# Fitting a nanobody to ribosomal protein uL30

A surface that mixes nonpolar and charged side chains poses a chemical problem: a binder must shield the first kind from water without leaving the second buried and unpaired. The site considered here, formed by a helix and neighbouring strands and loops, was such a surface. It belonged to the large ribosomal subunit protein uL30 from Acidimicrobiales, and the binder was a nanobody of 114 residues.

Target sequence: MTPARSRSGASADAQAALRVTQVRSSASTKPKHRGTLRALGLRGVGRSRVLPDRPDVRGMIARVPHLVEVTEASAEELASEREKIEAVRATHRAAERRATTPGGTT

Starting nanobody: QVQLQESGGGLVQAGGSLRLSCAASGSISSGAFMGWYRQAPGKQREFVAISFLSVADYAGSVKGRFTISRDNAKNTVYLQMNSLEPEDTAVYYCNVQQGGVQYWGQGTQVTVSA

Modelled complex:
């Protein structure tokens, strides 16, 4: 009997996600606002990220309403965004290993 | 342009409740930030609550006592204020942020007597 397991799994996958887009430059803003944008993964005007709808993410967005816009995103879009980020990281690690181990394996 | 009209302020005894309303004119998206700030005499304006999409966030001093809600069909945001304390006395301002532009209401006075 596992009634708690089925509720937990469905709830986690069904959570709404947030698409956050930077609409104003951070160049003349306070360091804390630039830090918040970095934590959200925003790297310039017109750039966006898909983030989970969690209290820490909501709090970060609420600190920079003058710099960002927010729209709804799906859990599928969030998963797709995470896959893209991991694929880029994996490619970077592979290139780094080639650059640092010219003899190959030992 | 967005114009904001607040209502619902007034005088209430400590422990009482008030509900503020802010009706916005013009086109407001569901992703627009709609919220409430307040300013007591001699103090800086401070954040109270903000709503965007189906999400709400609050200042720590009001969490559990105040509830922001939103009716997108009426372009209206509400602030339900329960368990009011004298320290909640202030002018309450409605704020809308959309497309990087801020809009402010004229404010509504809330006074909580001991």
């Amino acid at each position: 009997m596992t009634p708690a397991r089925s509720r937990s799994g469905a709830s986690a996958d069904a959570q709404a996600a947030l698409r956050v887009t930077q609409v104003r430059s951070s160049a003349s803003t306070k360091p804390k606002h630039r830090g918040t944008l970095r934590a959200l993964g925003l790297r310039g005007v017109g750039r966006s990220r898909v983030l989970p709808d969690r209290p820490d993410v909501r709090g970060m967005i609420a600190r920079v309403p003058h710099l960002v816009e927010v729209t709804e995103a799906s859990a599928e879009e969030l998963a797709s965004e995470r896959e893209k980020i991991e694929a880029v990281r994996a490619t970077h690690r592979a290139a780094e290993r080639r650059a640092t181990t010219p003899g190959g394996t030992t | 342009q967005v114009q904001l009209q607040e209502s619902g302020g007034g005088l209430v005894q400590a422990g009482g409740s008030l509900r503020l309303s802010c009706a916005a004119s013009g086109s407001i998206s569901s992703g627009a930030f709609m919220g409430w700030y307040r300013q007591a005499p001699g103090k800086q304006r401070e954040f109270v609550a903000i709503s965007f999409l189906s999400v709400a966030d609050y200042a720590g001093s009001v969490k559990g006592r105040f509830t922001i809600s939103r009716d997108n069909a009426k372009n209206t945001v509400y602030l339900q204020m329960n368990s009011l304390e004298p320290e909640d006395t202030a002018v309450y301002y409605c704020n809308v942020q959309q497309g990087g532009v801020q809009y402010w209401g004229q404010g509504t006075q809330v006074t909580v007597s001991a």

All structures and binding outcomes below were predicted by computer, not measured. Residues are numbered sequentially along each chain, without an antibody numbering scheme. Each round made one change to the template, meaning the best design up to that point.

## The CDR2 face

Round 1 made the change I50R in the binder, whose isoleucine had rested against target P65. This was predicted to decrease affinity sharply. No reliable pose emerged, perhaps because a long, charged side chain suited the proline's nonpolar ring poorly.

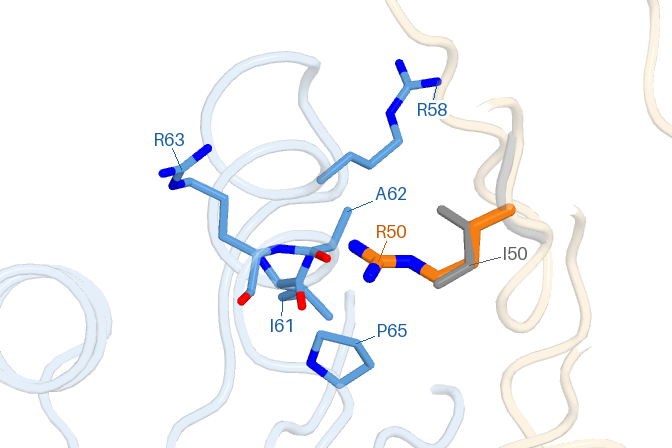
I50R laid onto the template's pose near target I61, A62 and P65, with the old side chain gray, the new one orange and target residues blue. In every panel, a dashed line is a polar contact in that particular model; some don't hold up in repeat predictions, and the text doesn't count them.

Round 2 evaluated L53G, removing a leucine that lay against target V70, T71 and E72. This binder was predicted to bind far more weakly than the template. Its placement was uncertain, but glycine plausibly both sacrificed packing and loosened the loop.

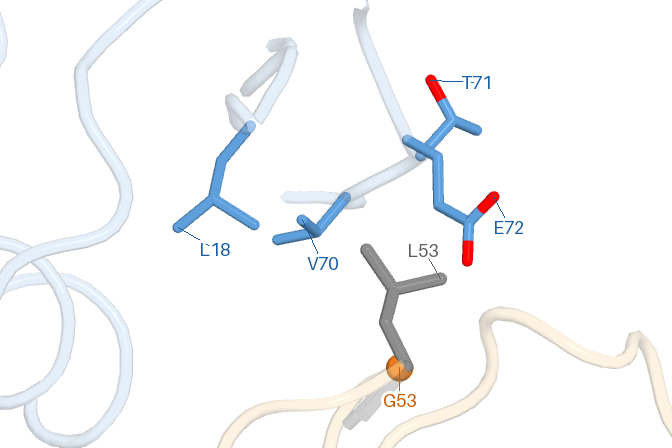
L53G laid onto the template's pose near target V70, T71 and E72.

In round 3, F52D replaced a ring that contacted target R58, I61 and V70. Afterwards, the binder was expected to bind much more loosely. No dependable pose was found. Although aspartate can pair with arginine, it probably could not replace a ring covering two hydrophobic residues.

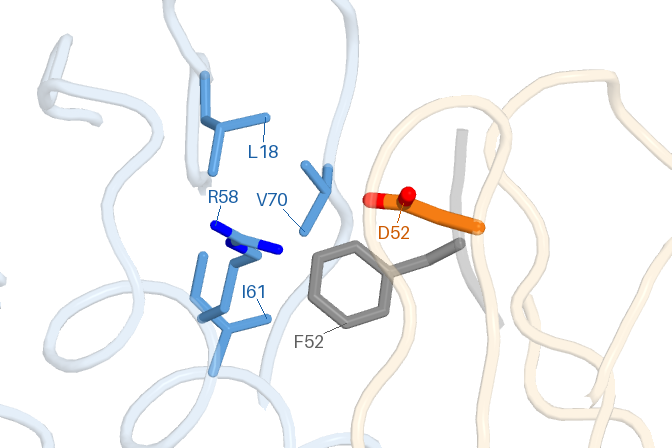
F52D laid onto the template's pose near target R58, I61 and V70.

Round 4 tested D57N, where the aspartate had only grazed target R58, G59 and A62. For this variant, the modelled interface bound about the same, so the template was retained. Asparagine settled against A62, and the lost charge apparently mattered little.

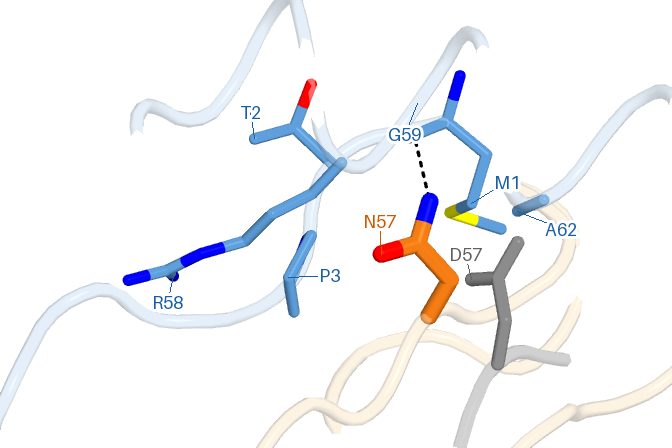
D57N with target R58, G59 and A62.

Round 5 tried F52W at the ring beside target R58, I61 and V70. The change decreased predicted affinity. The pose could not be trusted, and the result suggested that aromatic character alone was insufficient, with tryptophan possibly too bulky.

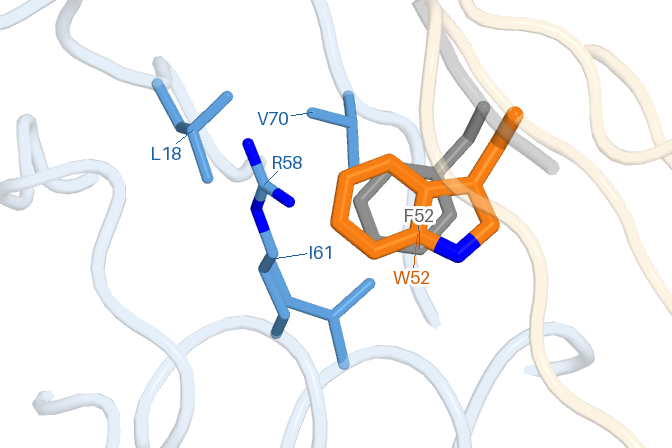
F52W with target R58, I61 and V70.

## CDR3 and CDR2 along the target's strand and loop

Round 6 evaluated G99R, at a glycine whose backbone hydrogen-bonded to target E69. This binder was expected to bind about as strongly as the template, which stayed in place. Arginine merely brushed target V23 and E69, forming no salt bridge despite the opposite charge nearby.

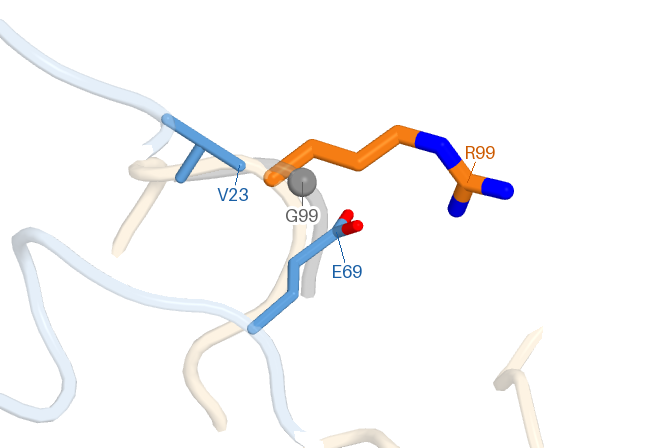
G99R with target V23 and E69.

Round 7 introduced F52M, again replacing the phenylalanine against target R58, I61 and V70. The binder was then predicted to bind far more loosely, and it could not be placed with confidence. Together, the substitutions here implied a need for the size and rigid shape of a phenyl ring.

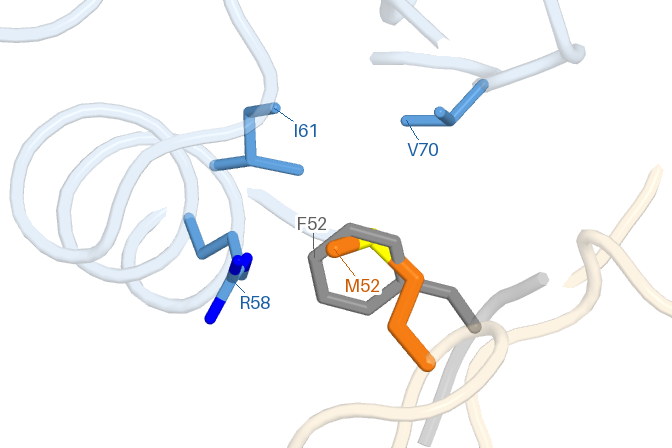
F52M with target R58, I61 and V70.

In round 8, I50S shortened the side chain that met target P65. The interface was predicted to bind much worse, and no convincing pose resulted. Since small serine and large arginine had fared alike, the loss of a nonpolar contact was a likely common cause.

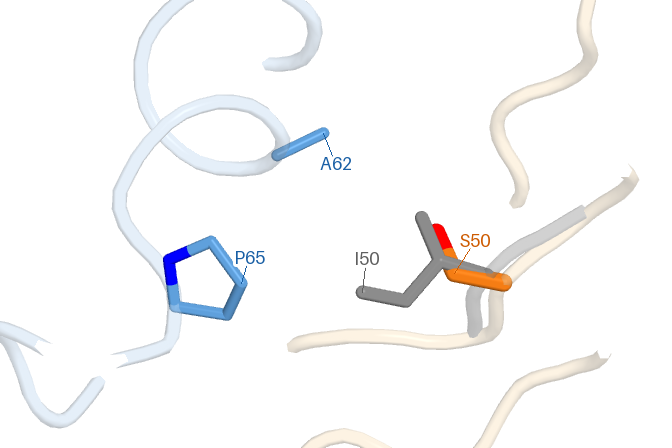
I50S laid onto the template's pose near target A62 and P65.

Round 9 made G99A, at the backbone hydrogen bond to target E69. The change did not appreciably alter predicted affinity and was not carried forward. The bond persisted, and the added methyl group seemed to be tolerated without contributing much.

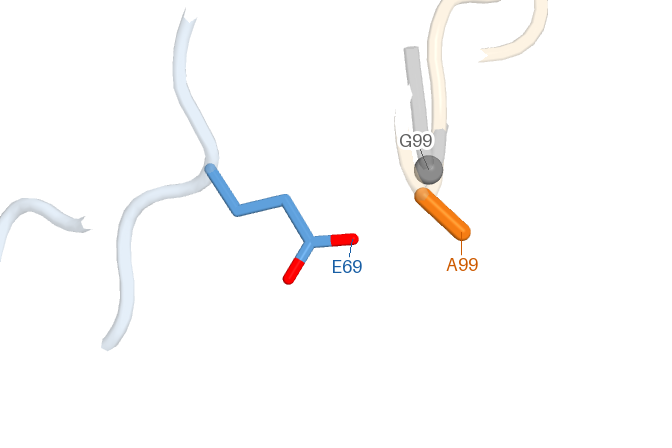
G99A with target E69.

## CDR1 against the strand

Round 10 evaluated G31H, where glycine had scarcely reached target V70. This binder was predicted to bind more strongly and became the template. Histidine lay against target V70, T71 and E72, and the pose shifted. Binder L53 left T71 and E72 for target L18 and R58, also making a backbone hydrogen bond with R58, while binder Q97 lost its bond to the backbone of target H66. The gain may have come from covering the strand with a polar ring, from the rearrangement, or from both.

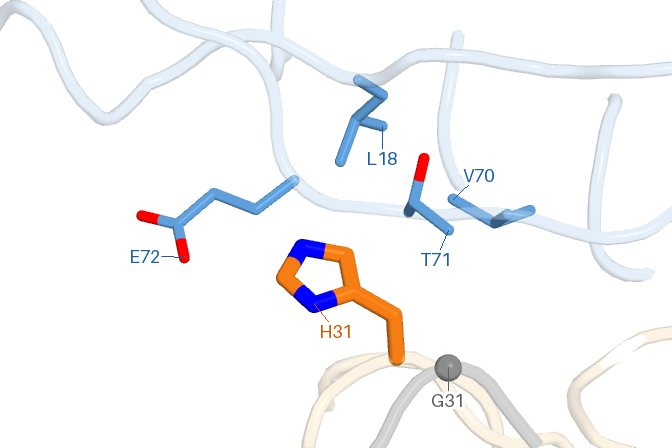
G31H with target V70, T71 and E72.

In round 11, F33I replaced a ring spanning target I61, P65, V68 and V70. After this change, the binder was expected to bind much more loosely. No reliable pose was obtained, but a shorter, branched side chain presumably could not cover so broad a patch.

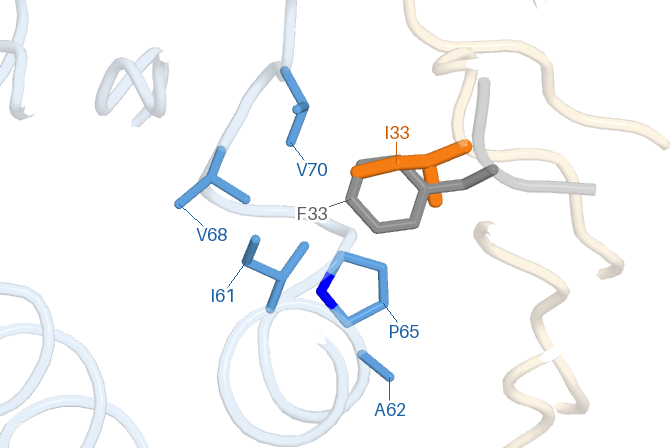
F33I with target I61, P65, V68 and V70.

## CDR2 beside the helix

Round 12 tested S54D, at a serine in slight contact with target R58. The modelled interface bound better, and this variant became the template. Aspartate formed a salt bridge with R58, which probably outweighed binder L53 losing its contact with target L18 and its backbone bond to R58. Unlike at position 52, the acid displaced no hydrophobic side chain.

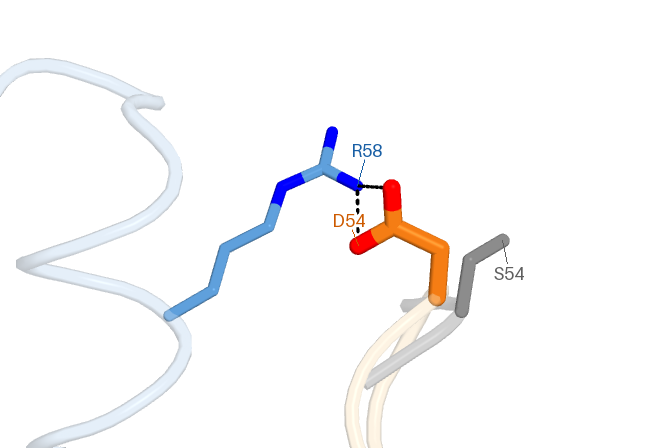
S54D with target R58.

Round 13 made D57W, where aspartate now lightly touched target A62 and R63. The change greatly decreased predicted affinity. Yet tryptophan packed against both residues, and binder V55 gained contact with A62. These contacts did not explain the loss, although the neutral result with asparagine pointed more to bulk or hydrophobicity than to charge.

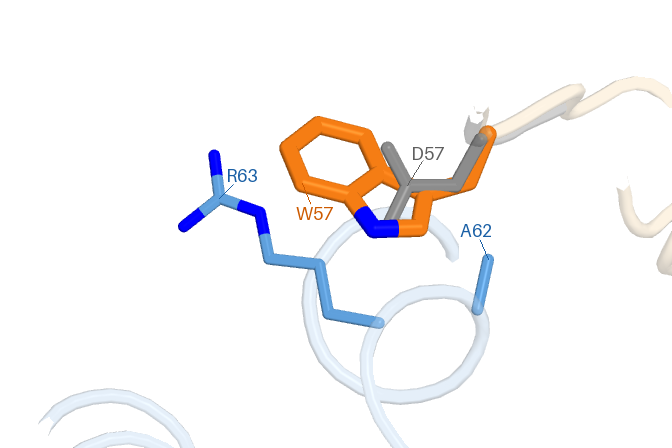
D57W with target A62 and R63.

Round 14 evaluated V55L, enlarging a side chain that leaned on target R58. This binder was expected to bind more weakly than the template. Leucine kept that contact and binder Q97 regained its bond to the target H66 backbone, but binder I50 lost contact with target A62. The longer side chain may have disturbed the fit along the helix.

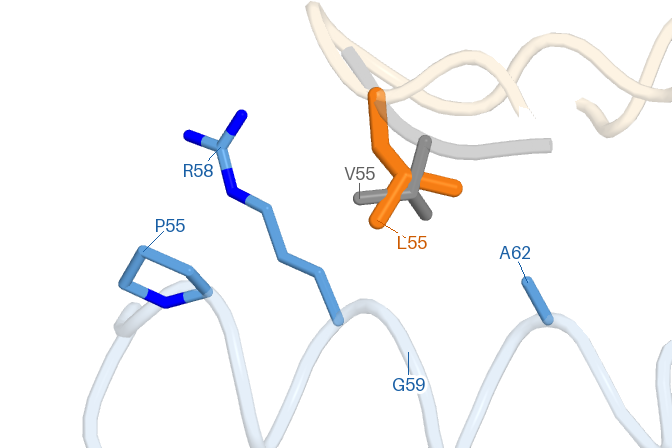
V55L with target R58, G59 and A62.

## Contacts across the three CDRs

Round 15 introduced G99P, at a glycine that by then only skimmed target E69. Afterwards, the binder was predicted to bind more tightly, and it became the template. Proline packed against E69. Its ring may also have stiffened CDR3 in a useful shape, as alanine and arginine would not have, though those were tested before the pose shifted.

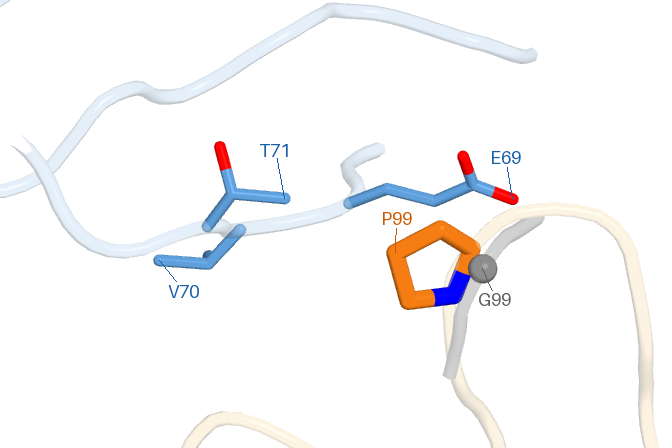
G99P with target E69, V70 and T71.

Round 16 tested L53W, with the leucine now resting on target R58. The interface was predicted to bind far worse, and no trustworthy pose was found. Taken with the glycine result in the earlier pose, this suggested a preference for medium size.

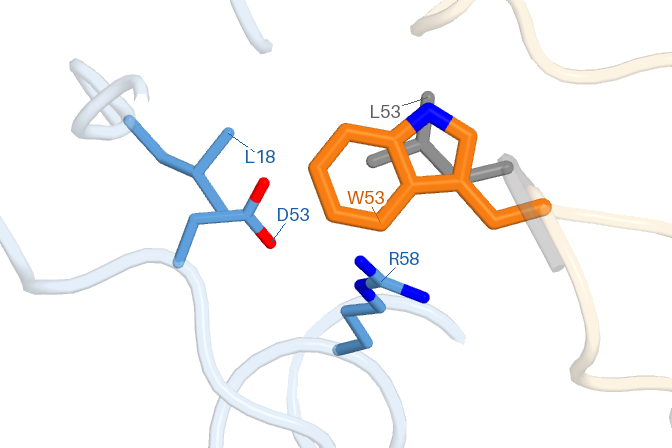
L53W with target L18, D53 and R58.

Round 17 made F33V, at the ring over target I61, P65, V68 and V70. The change decreased predicted affinity steeply. The binder's position was uncertain, but valine, like isoleucine, probably lacked the necessary reach.

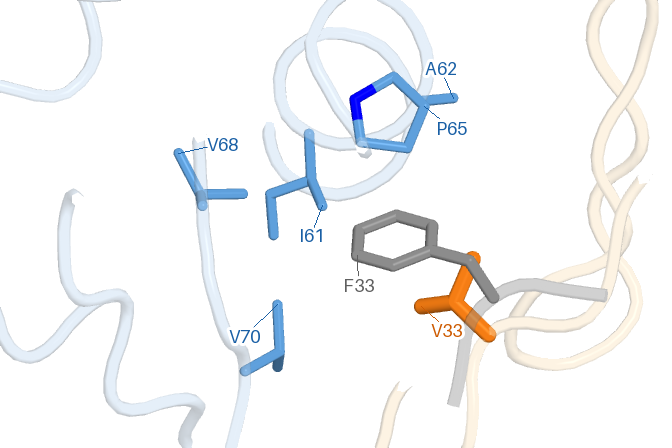
F33V with target I61, P65, V68 and V70.

Round 18 evaluated F33L, replacing the same ring on target I61, P65, V68 and V70. This binder was predicted to bind more weakly than the template. Leucine kept P65 and V68 but missed I61 and V70. Binder F52 gained target L18, while binder P99 lost target E69. Leucine's partial coverage may explain why it cost less than isoleucine or valine.

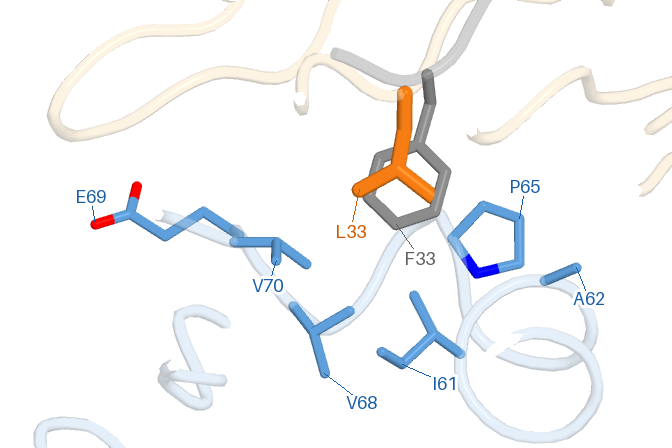
F33L with target I61, P65, V68 and V70.

## The assembled interface

The best design came from round 15 and carried G31H, S54D and G99P. It was predicted to bind far better than the starting nanobody, with a confidently modelled interface.

Final nanobody: QVQLQESGGGLVQAGGSLRLSCAASGSISSHAFMGWYRQAPGKQREFVAISFLDVADYAGSVKGRFTISRDNAKNTVYLQMNSLEPEDTAVYYCNVQQPGVQYWGQGTQVTVSA

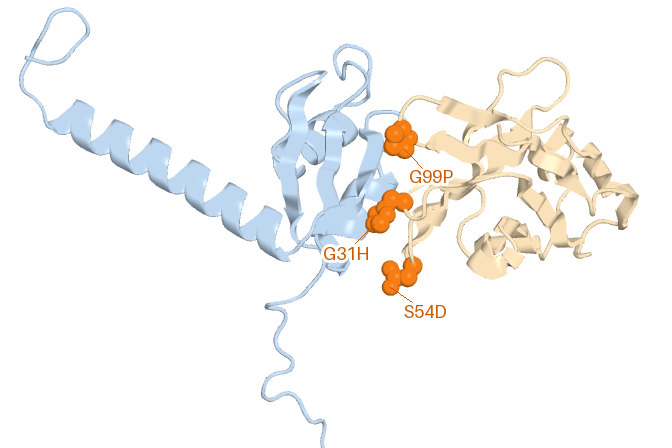
The whole final complex, with the target pale blue, the binder pale orange and side chains that differ from the start as orange spheres.

The predictions favored a hydrophobic core in which binder F33 covered target I61, P65, V68 and V70, binder F52 met target R58, I61 and V70, and binder I50 rested on target P65. Both phenylalanines were preferred to every replacement tried, and position 50 appeared to need a nonpolar side chain.

Around that core, they favored a histidine at binder position 31 against target V70 and E72, and a proline at 99 against target E69. Target R58 was best served by an acid at binder position 54, flanked by leucine at 53 and valine at 55. Binder Q97 and G100 added hydrogen bonds involving the backbone, to target P65 and E69 respectively, though neither was varied.

The predictions argued against charged or polar groups at binder positions 50 and 52, aliphatic replacements at 33, glycine at 53, and extra bulk at 52, 53, 55 or 57.